# Mutating a nanobody against a class II aldolase/adducin domain

The starting design is a nanobody (VHH) that rests its CDR2 and CDR3 loops on a set of strands and neighbouring helices. Its target is a class II aldolase/adducin N-terminal domain-containing protein from unclassified Chloroflexota.

Target sequence: MAICHCHPRTAIALSLSREEIVPIDNEGSYLLKKVPIIWEEFASGTPEMANKLANALQNYKIVMLRGHGSFATGQTLDEAFFWSSTLEEGCQIILAAKAINEPFLEYRKMSDSYTKW

Starting nanobody: QVQLVESGGGLVQAGDSLRLSCAASGRSLSDDDMGWFRQALGKEREFVAVILWDGGFPYYTDSVKGRFTISRDNAKNTVYLQMNSLKPEDTAVYYCARQEHEDGSVINFPDEYDYWGQGTQVTVSS

The two are predicted to dock like this:
């Protein structure tokens, strides 16, 4: 199981203002569904942050650390890196949708929510 | 150009603690991800812990989580592994290693690390 650490810029920007990222594009919403954002004050060099990160990676393909970057798991290096790329693309679509600032039409057959994006 | 020297290993009893040190010379570690790996007799070298270049994001293999703590002191150019509640299964040669930090780095694969120490033996008797 490979663990890839990346710096997806748009995802980092969104991580500053929310507790999770919920992609709205087809690929991100299907493959990632939801990406948690974690942070622990005073966590540098402590077990608390490591435990929080490890626990989140058991339940999610990719996790954001607020303001820092992503950690993703995969059976291969390419798979782990792909999750970070998928997240960054989804975050750019979120920014574009916010900039357009129009109600969008639900297009997905099974959607977790557009109420928190 | 970077040389890594581990120290602090030894023979201890189950439940004891040890602190390993990895001192670097020749180059500053301030831009590097630093890892601890271990190799038990007859087994492959395995990931134990990593601390990223900025010190903020340690990650551990499951079997040591909650017992081991990795830390770094850039002023001393040194990385530490505090090992508490040691078990016989922790018996191994422990290696310090470094990789240059890059976007997309894989933090837990030994093949991704380019500089290694010579290792220090940790033996935990029951």
């Amino acid at each position: 199981m490979a663990i890839c650490h990346c710096h997806p810029r748009t995802a980092i920007a969104l991580s500053l203002s929310r507790e999770e990222i919920v992609p709205i594009d087809n690929e991100g919403s299907y493959l990632l569904k939801k990406v948690p954002i974690i942070w622990e004050e005073f966590a540098s060099g402590t077990p608390e942050m490591a435990n929080k990160l490890a626990n989140a990676l058991q339940n999610y393909k990719i996790v954001m650390l607020r303001g820092h970057g992503s950690f993703a798991t995969g059976q291969t290096l390419d798979e782990a890196f792909f999750w970070s790329s998928t997240l960054e693309e989804g975050c750019q679509i979120i920014l574009a949708a916010k900039a357009i600032n129009e109600p969008f039409l639900e297009y997905r057959k099974m959607s977790d929510s557009y109420t928190k994006w | 150009q970077v040389q890594l020297v581990e120290s602090g290993g030894g023979l201890v009893q189950a439940g004891d603690s040890l602190r390993l040190s990895c001192a670097a010379s020749g180059r500053s570690l301030s831009d590097d991800d630093m890892g601890w790996f271990r190799q038990a007799l007859g087994k492959e070298r395995e990931f134990v812990a990593v601390i990223l270049w900025d010190g903020g994001f340690p990650y551990y293999t499951d079997s040591v989580k909650g017992r081991f703590t990795i830390s770094r002191d850039n002023a001393k150019n040194t990385v530490y592994l505090q090992m508490n509640s040691l078990k016989p299964e922790d018996t191994a040669v422990y290696y310090c290693a470094r990789q240059e930090h890059e976007d997309g780095s894989v933090i837990n694969f030994p093949d991704e690390y380019d500089y290694w120490g010579q290792g220090t033996q940790v033996t935990v008797s029951s």

Numbering runs sequentially along each chain, without an antibody scheme. CDR3 lies along target residues M1 to H7, forming backbone hydrogen bonds with I3 and H5. In CDR2, the binder's L52 and F57 meet target F71, while its Y59 leans on the target helix bearing L53 and A54.

Nothing here is measured: the structures and binding effects are a prediction model's presumably reasonable guesses. Each design is made from, and compared with, the best one so far, called the incumbent.

## Glycines at the interface

What happens with G to V at position 104, in CDR3?

Result: Predicted affinity increases, and this design becomes the incumbent. The glycine offers a backbone hydrogen bond to target H5, whereas valine rests against target C6 and F81. Binder D103 gains a hydrogen bond from its backbone to target H7. The new nonpolar contact probably helps outweigh losses elsewhere, including the bond from binder K65 to target N55.

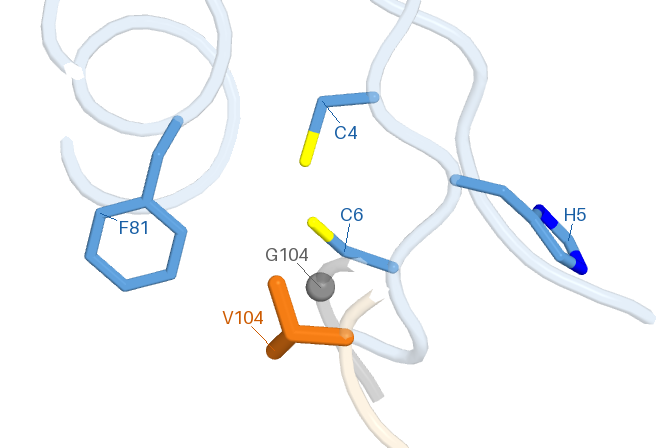
G to V at position 104, with the old residue in gray, the new in orange and target C4, H5, C6 and F81 in blue. Throughout, dashed lines are the polar contacts of just the one model drawn; only those that persist from model to model count as bonds in the text.

How does G to F at position 55, in CDR2, fare?

Result: The mutation raises predicted affinity and is kept. Glycine only grazes target G45, but the phenylalanine ring reaches target L65 and H68, plausibly covering surface that was left open. A hydrogen bond also appears between binder D54 and target H5 and may contribute.

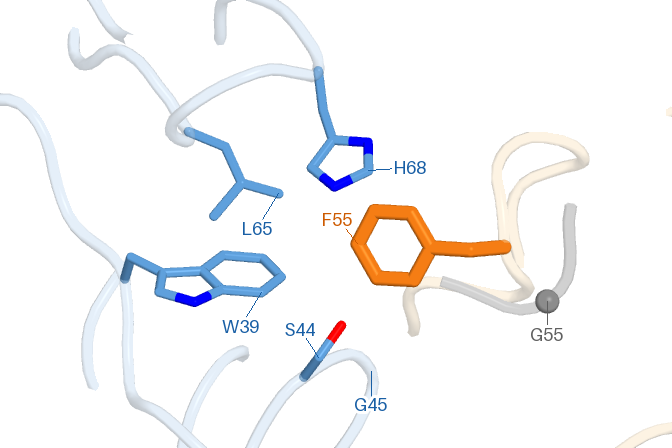
G to F at position 55 near target W39, L65 and H68, with the old binder overlaid on the new pose.

## CDR3 along the target's first strand

What does V to I at position 104 do?

Result: Predicted affinity is essentially unchanged, so valine stays. Both side chains touch target C6 and F81, and isoleucine's extra carbon apparently finds nothing more to cover.

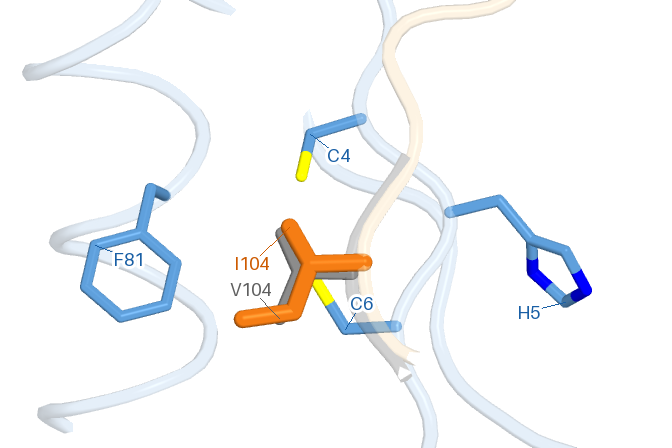
V to I at position 104 beside target C6 and F81.

What comes of pairing D to T at position 103 with F to D at position 109?

Result: Predicted affinity decreases, and the pair is dropped. T103 loses the backbone hydrogen bond to target H7 and only skims that region. D109 finds no lasting partner, where phenylalanine lay against target M1, A2 and L77. A carboxylate seems ill suited to that nonpolar patch, although either mutation could account for the loss.

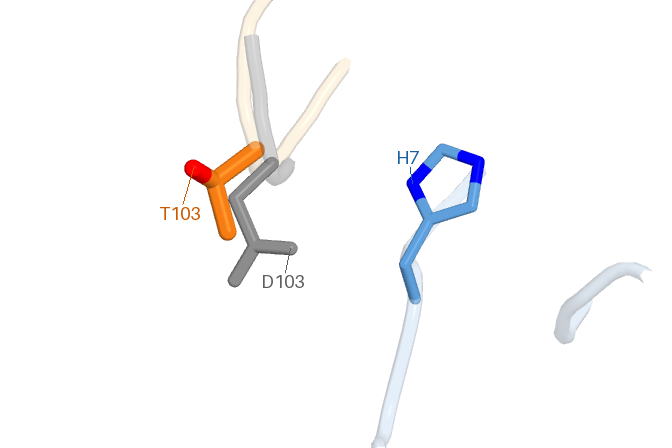
D to T at position 103 beside target H7.

How about N to W at position 108?

Result: There is a large decrease in predicted affinity, and asparagine stays. N108 hydrogen bonds to the backbone of target M1 and I3 and also touches I3. The tryptophan design cannot be placed reliably, so its contacts are unknown. A bulky ring probably cannot stand in for a small amide so close to the target's backbone.

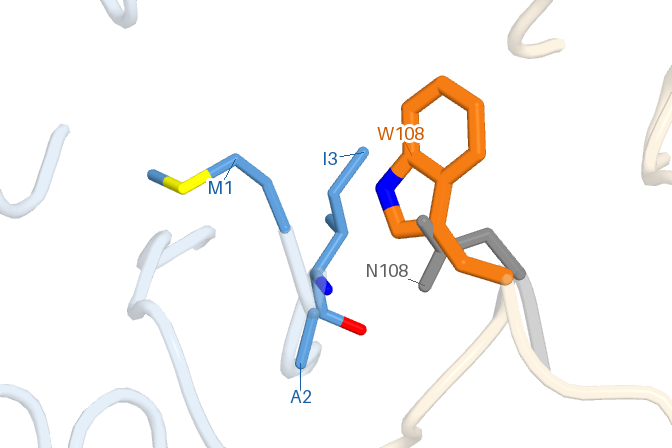
N to W at position 108 near target M1, A2 and I3, with the variant overlaid on the earlier pose.

## The target's histidines and the patch around its L77

What follows from D to E at position 54 together with V to I at position 106?

Result: Predicted affinity increases, and both mutations enter the incumbent. E54 keeps the aspartate's hydrogen bonds to target H5 and H7 and, being one carbon longer, also reaches target H68. I106 keeps the contact with target L77 and adds C4. Each extends its reach with the same chemistry, but their shares of the gain cannot be separated.

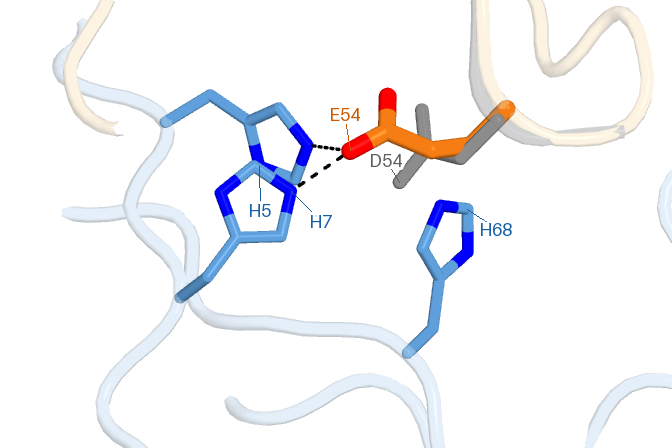
D to E at position 54 among target H5, H7 and H68.

Does I to L at position 106 make a difference?

Result: It lowers predicted affinity, so isoleucine remains. Leucine still touches target C4 and L77, so its own contacts do not explain the decrease. Elsewhere, binder F109 loses target L77 and binder Y59 loses target L57, suggesting that moving the side chain's branch point disturbs the wider fit.

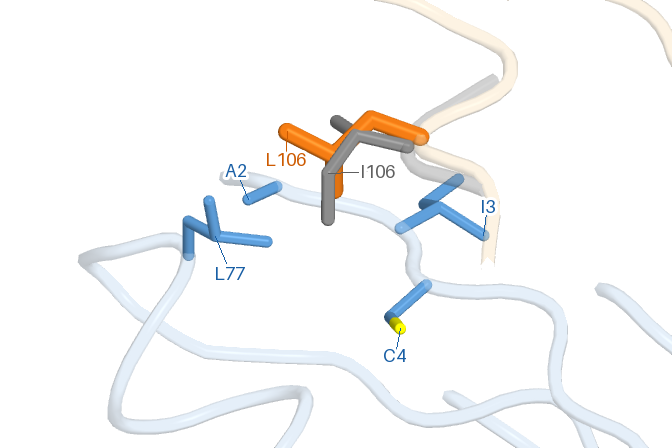
I to L at position 106 near target C4 and L77.

What if F to Y at position 55 accompanies I to L at position 106?

Result: Predicted affinity decreases sharply, and neither is kept. Tyrosine sits against target H68, which F55 only brushes in the incumbent. L106 holds target L77 but loses C4, and binder Y59 again parts from target L57. Since leucine alone costs less, the added hydroxyl may be unfavourable, perhaps because it gives up water without gaining a bonding partner.

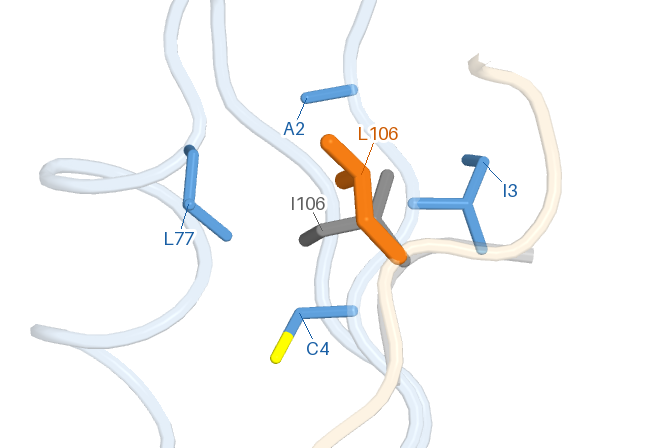
I to L at position 106 with target A2, I3, C4 and L77.

What is the effect of E to Y at position 54?

Result: Predicted affinity goes down, and glutamate is retained. Tyrosine preserves the contact with target H68 but gives up the hydrogen bonds to target H5 and H7. These histidines seem better served by a carboxylate, which can accept bonds from both, than by an aromatic ring.

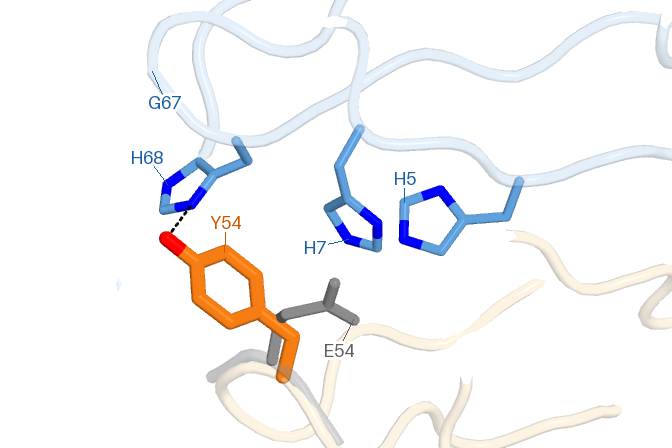
E to Y at position 54 among target H5, H7 and H68.

## The surface around target I3 and F71

How does the design respond to I to R at position 107?

Result: Predicted affinity decreases greatly, and the incumbent stands. I107 pairs its backbone with target I3 and sets its side chain against target I3 and F71. With arginine, no trustworthy pose emerges. A likely reason is that a long, charged side chain fits poorly on this nonpolar surface.

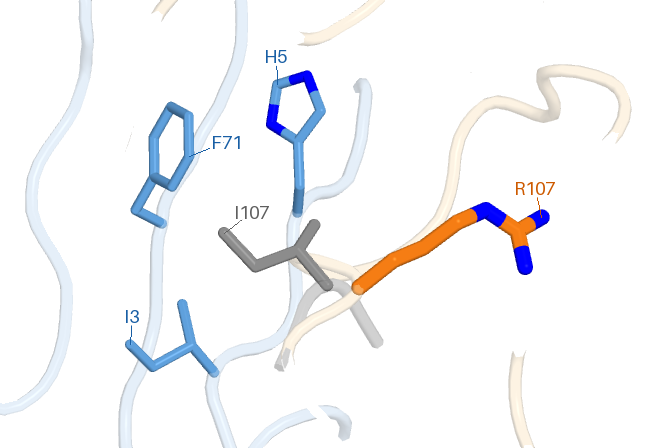
I to R at position 107 near target I3, H5 and F71, with the variant overlaid on the earlier pose.

What about F to L at position 57 with I to V at position 106?

Result: Predicted affinity holds about level, and the incumbent is unchanged. Binder L57 keeps target M49 and F71 but lacks the ring's contacts with L53 and L65, while V106 keeps target L77 and loses C4. Binder L52 also loses target H5, and binder I107 loses target F71. The thinner contacts do not explain the even outcome.

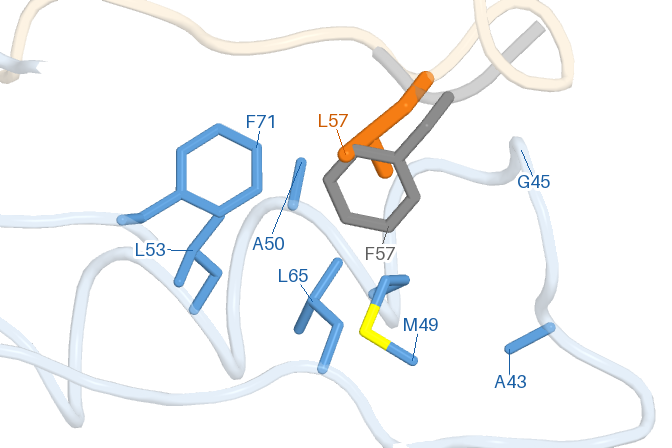
F to L at position 57 near target M49, L53, L65 and F71.

Where does L to K at position 52 lead?

Result: The design shows a decrease in predicted affinity and is set aside. Leucine touches target H5 and F71, but lysine retains only H5, and binder E54 loses its hydrogen bond to that histidine. The positive charge may both suit the nonpolar surface poorly and distract the nearby glutamate.

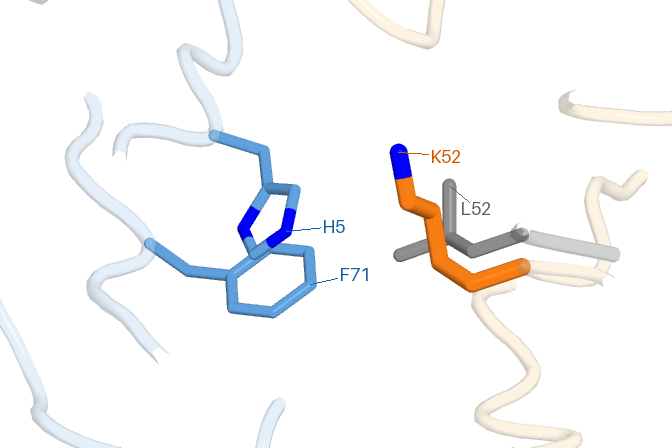
L to K at position 52 beside target H5 and F71.

How do F to W at position 57 and N to S at position 108 fare together?

Result: A steep decrease in predicted affinity rules out the pair. Tryptophan meets the same target residues as phenylalanine: M49, L53, L65 and F71. Serine still bonds to the backbone of target M1 and I3, losing only a contact with A2. Such modest changes do not explain the size of the loss, and neither mutation can be singled out.

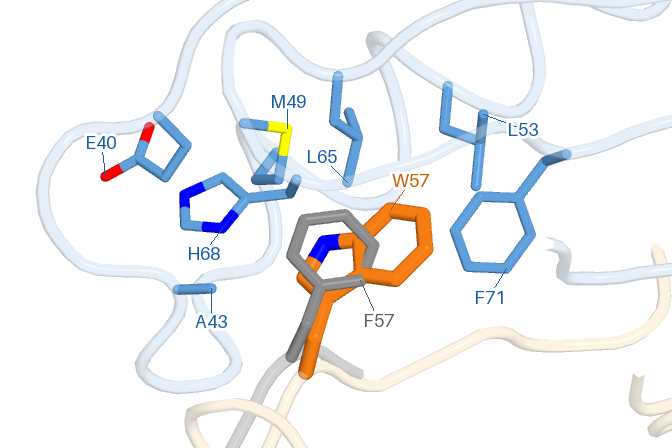
F to W at position 57 near target M49, L53, L65 and F71.

What happens when S to I at position 105 joins I to T at position 107?

Result: Predicted affinity falls far below the incumbent's, and both are discarded. Binder S105 and I107 pair their backbones with target H5 and I3, respectively, while the new design has no dependable placement. Added bulk at 105 or a smaller, polar group at 107 might upset that pairing, but the two are not tested separately.

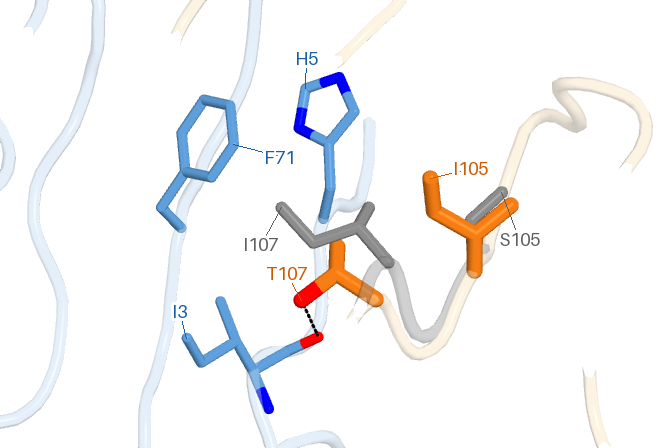
S to I at position 105 and I to T at position 107, with target I3, H5 and F71.

## Beside the target's loops

What does D to Y at position 103 bring?

Result: Predicted affinity decreases, so aspartate stays. Tyrosine keeps the bond from its own backbone to target H7, adds one to that histidine's backbone and also lies against it. These richer contacts do not account for the decrease. Losing the negative charge could matter, as it also goes in the earlier design containing T103.

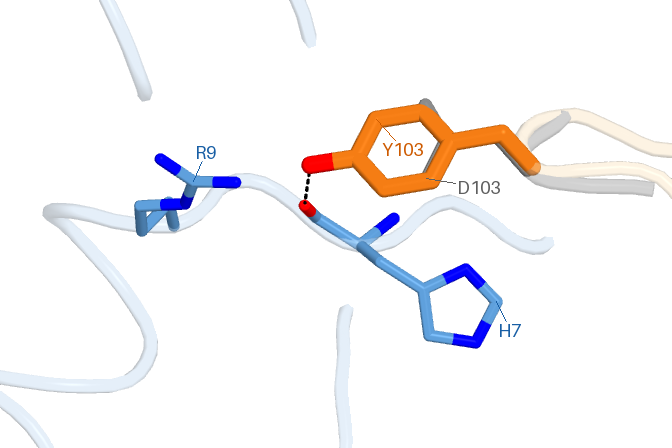
D to Y at position 103 near target H7 and R9.

How does G to D at position 56 combine with F to L at position 57?

Result: Together they increase predicted affinity, and both are carried forward. Position 56 stays at the margin, trading a faint contact with target G45 for one with S44. Binder L57 again touches target M49 and F71 while giving up L53 and L65, so the contacts offer no clear reason for the gain. Leucine's earlier, neutral appearance came with valine at 106, so that comparison isolates neither mutation.

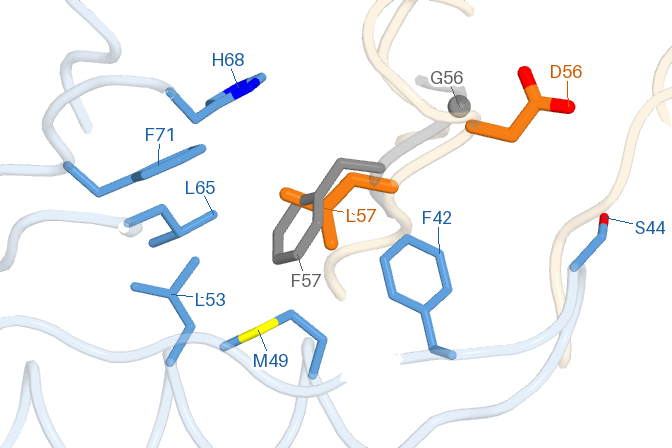
G to D at position 56 and F to L at position 57, near target F42, S44, M49 and F71.

## The whole interface

The best design overall carries D to E at position 54, G to F at 55, G to D at 56, F to L at 57, G to V at 104 and V to I at 106. Its predicted affinity is far higher than the starting design's, and its interface is modelled with moderate confidence.

Final nanobody: QVQLVESGGGLVQAGDSLRLSCAASGRSLSDDDMGWFRQALGKEREFVAVILWEFDLPYYTDSVKGRFTISRDNAKNTVYLQMNSLKPEDTAVYYCARQEHEDVSIINFPDEYDYWGQGTQVTVSS

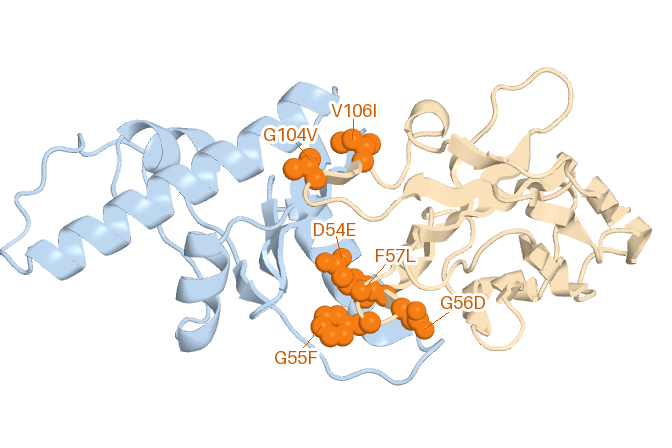
The final complex, with the target in pale blue, the binder in pale orange and side chains that differ from the start as orange spheres.

What does this target want from a binder?

The predictions favor a CDR3 that pairs its backbone with target H5 and I3 through positions 105 and 107, surrounded by nonpolar side chains. These are valine or isoleucine at 104 for target C6 and F81, isoleucine at 106 for target C4 and L77, isoleucine at 107 for target I3, and phenylalanine at 109 for target M1, A2 and L77. Aspartate at 103 and asparagine at 108 supply hydrogen bonds near the two ends of this stretch.

In CDR2, they favor an acidic residue at 54 for target H5 and H7, and phenylalanine at 55 beside target W39 and H68. Leucines at 52 and 57 cover target F71, the latter favored in combination with aspartate at 56. Binder Y59 and Y60 rest on the neighbouring target helix, though neither is varied.

The predictions argue against positive charges at 52 or 107, large aromatic rings at 54, 103 or 108, and leucine at 106. Tyrosine at 55, tryptophan at 57, threonine at 103 or 107, isoleucine at 105, serine at 108 and aspartate at 109 also call for caution, although each appears only alongside another mutation.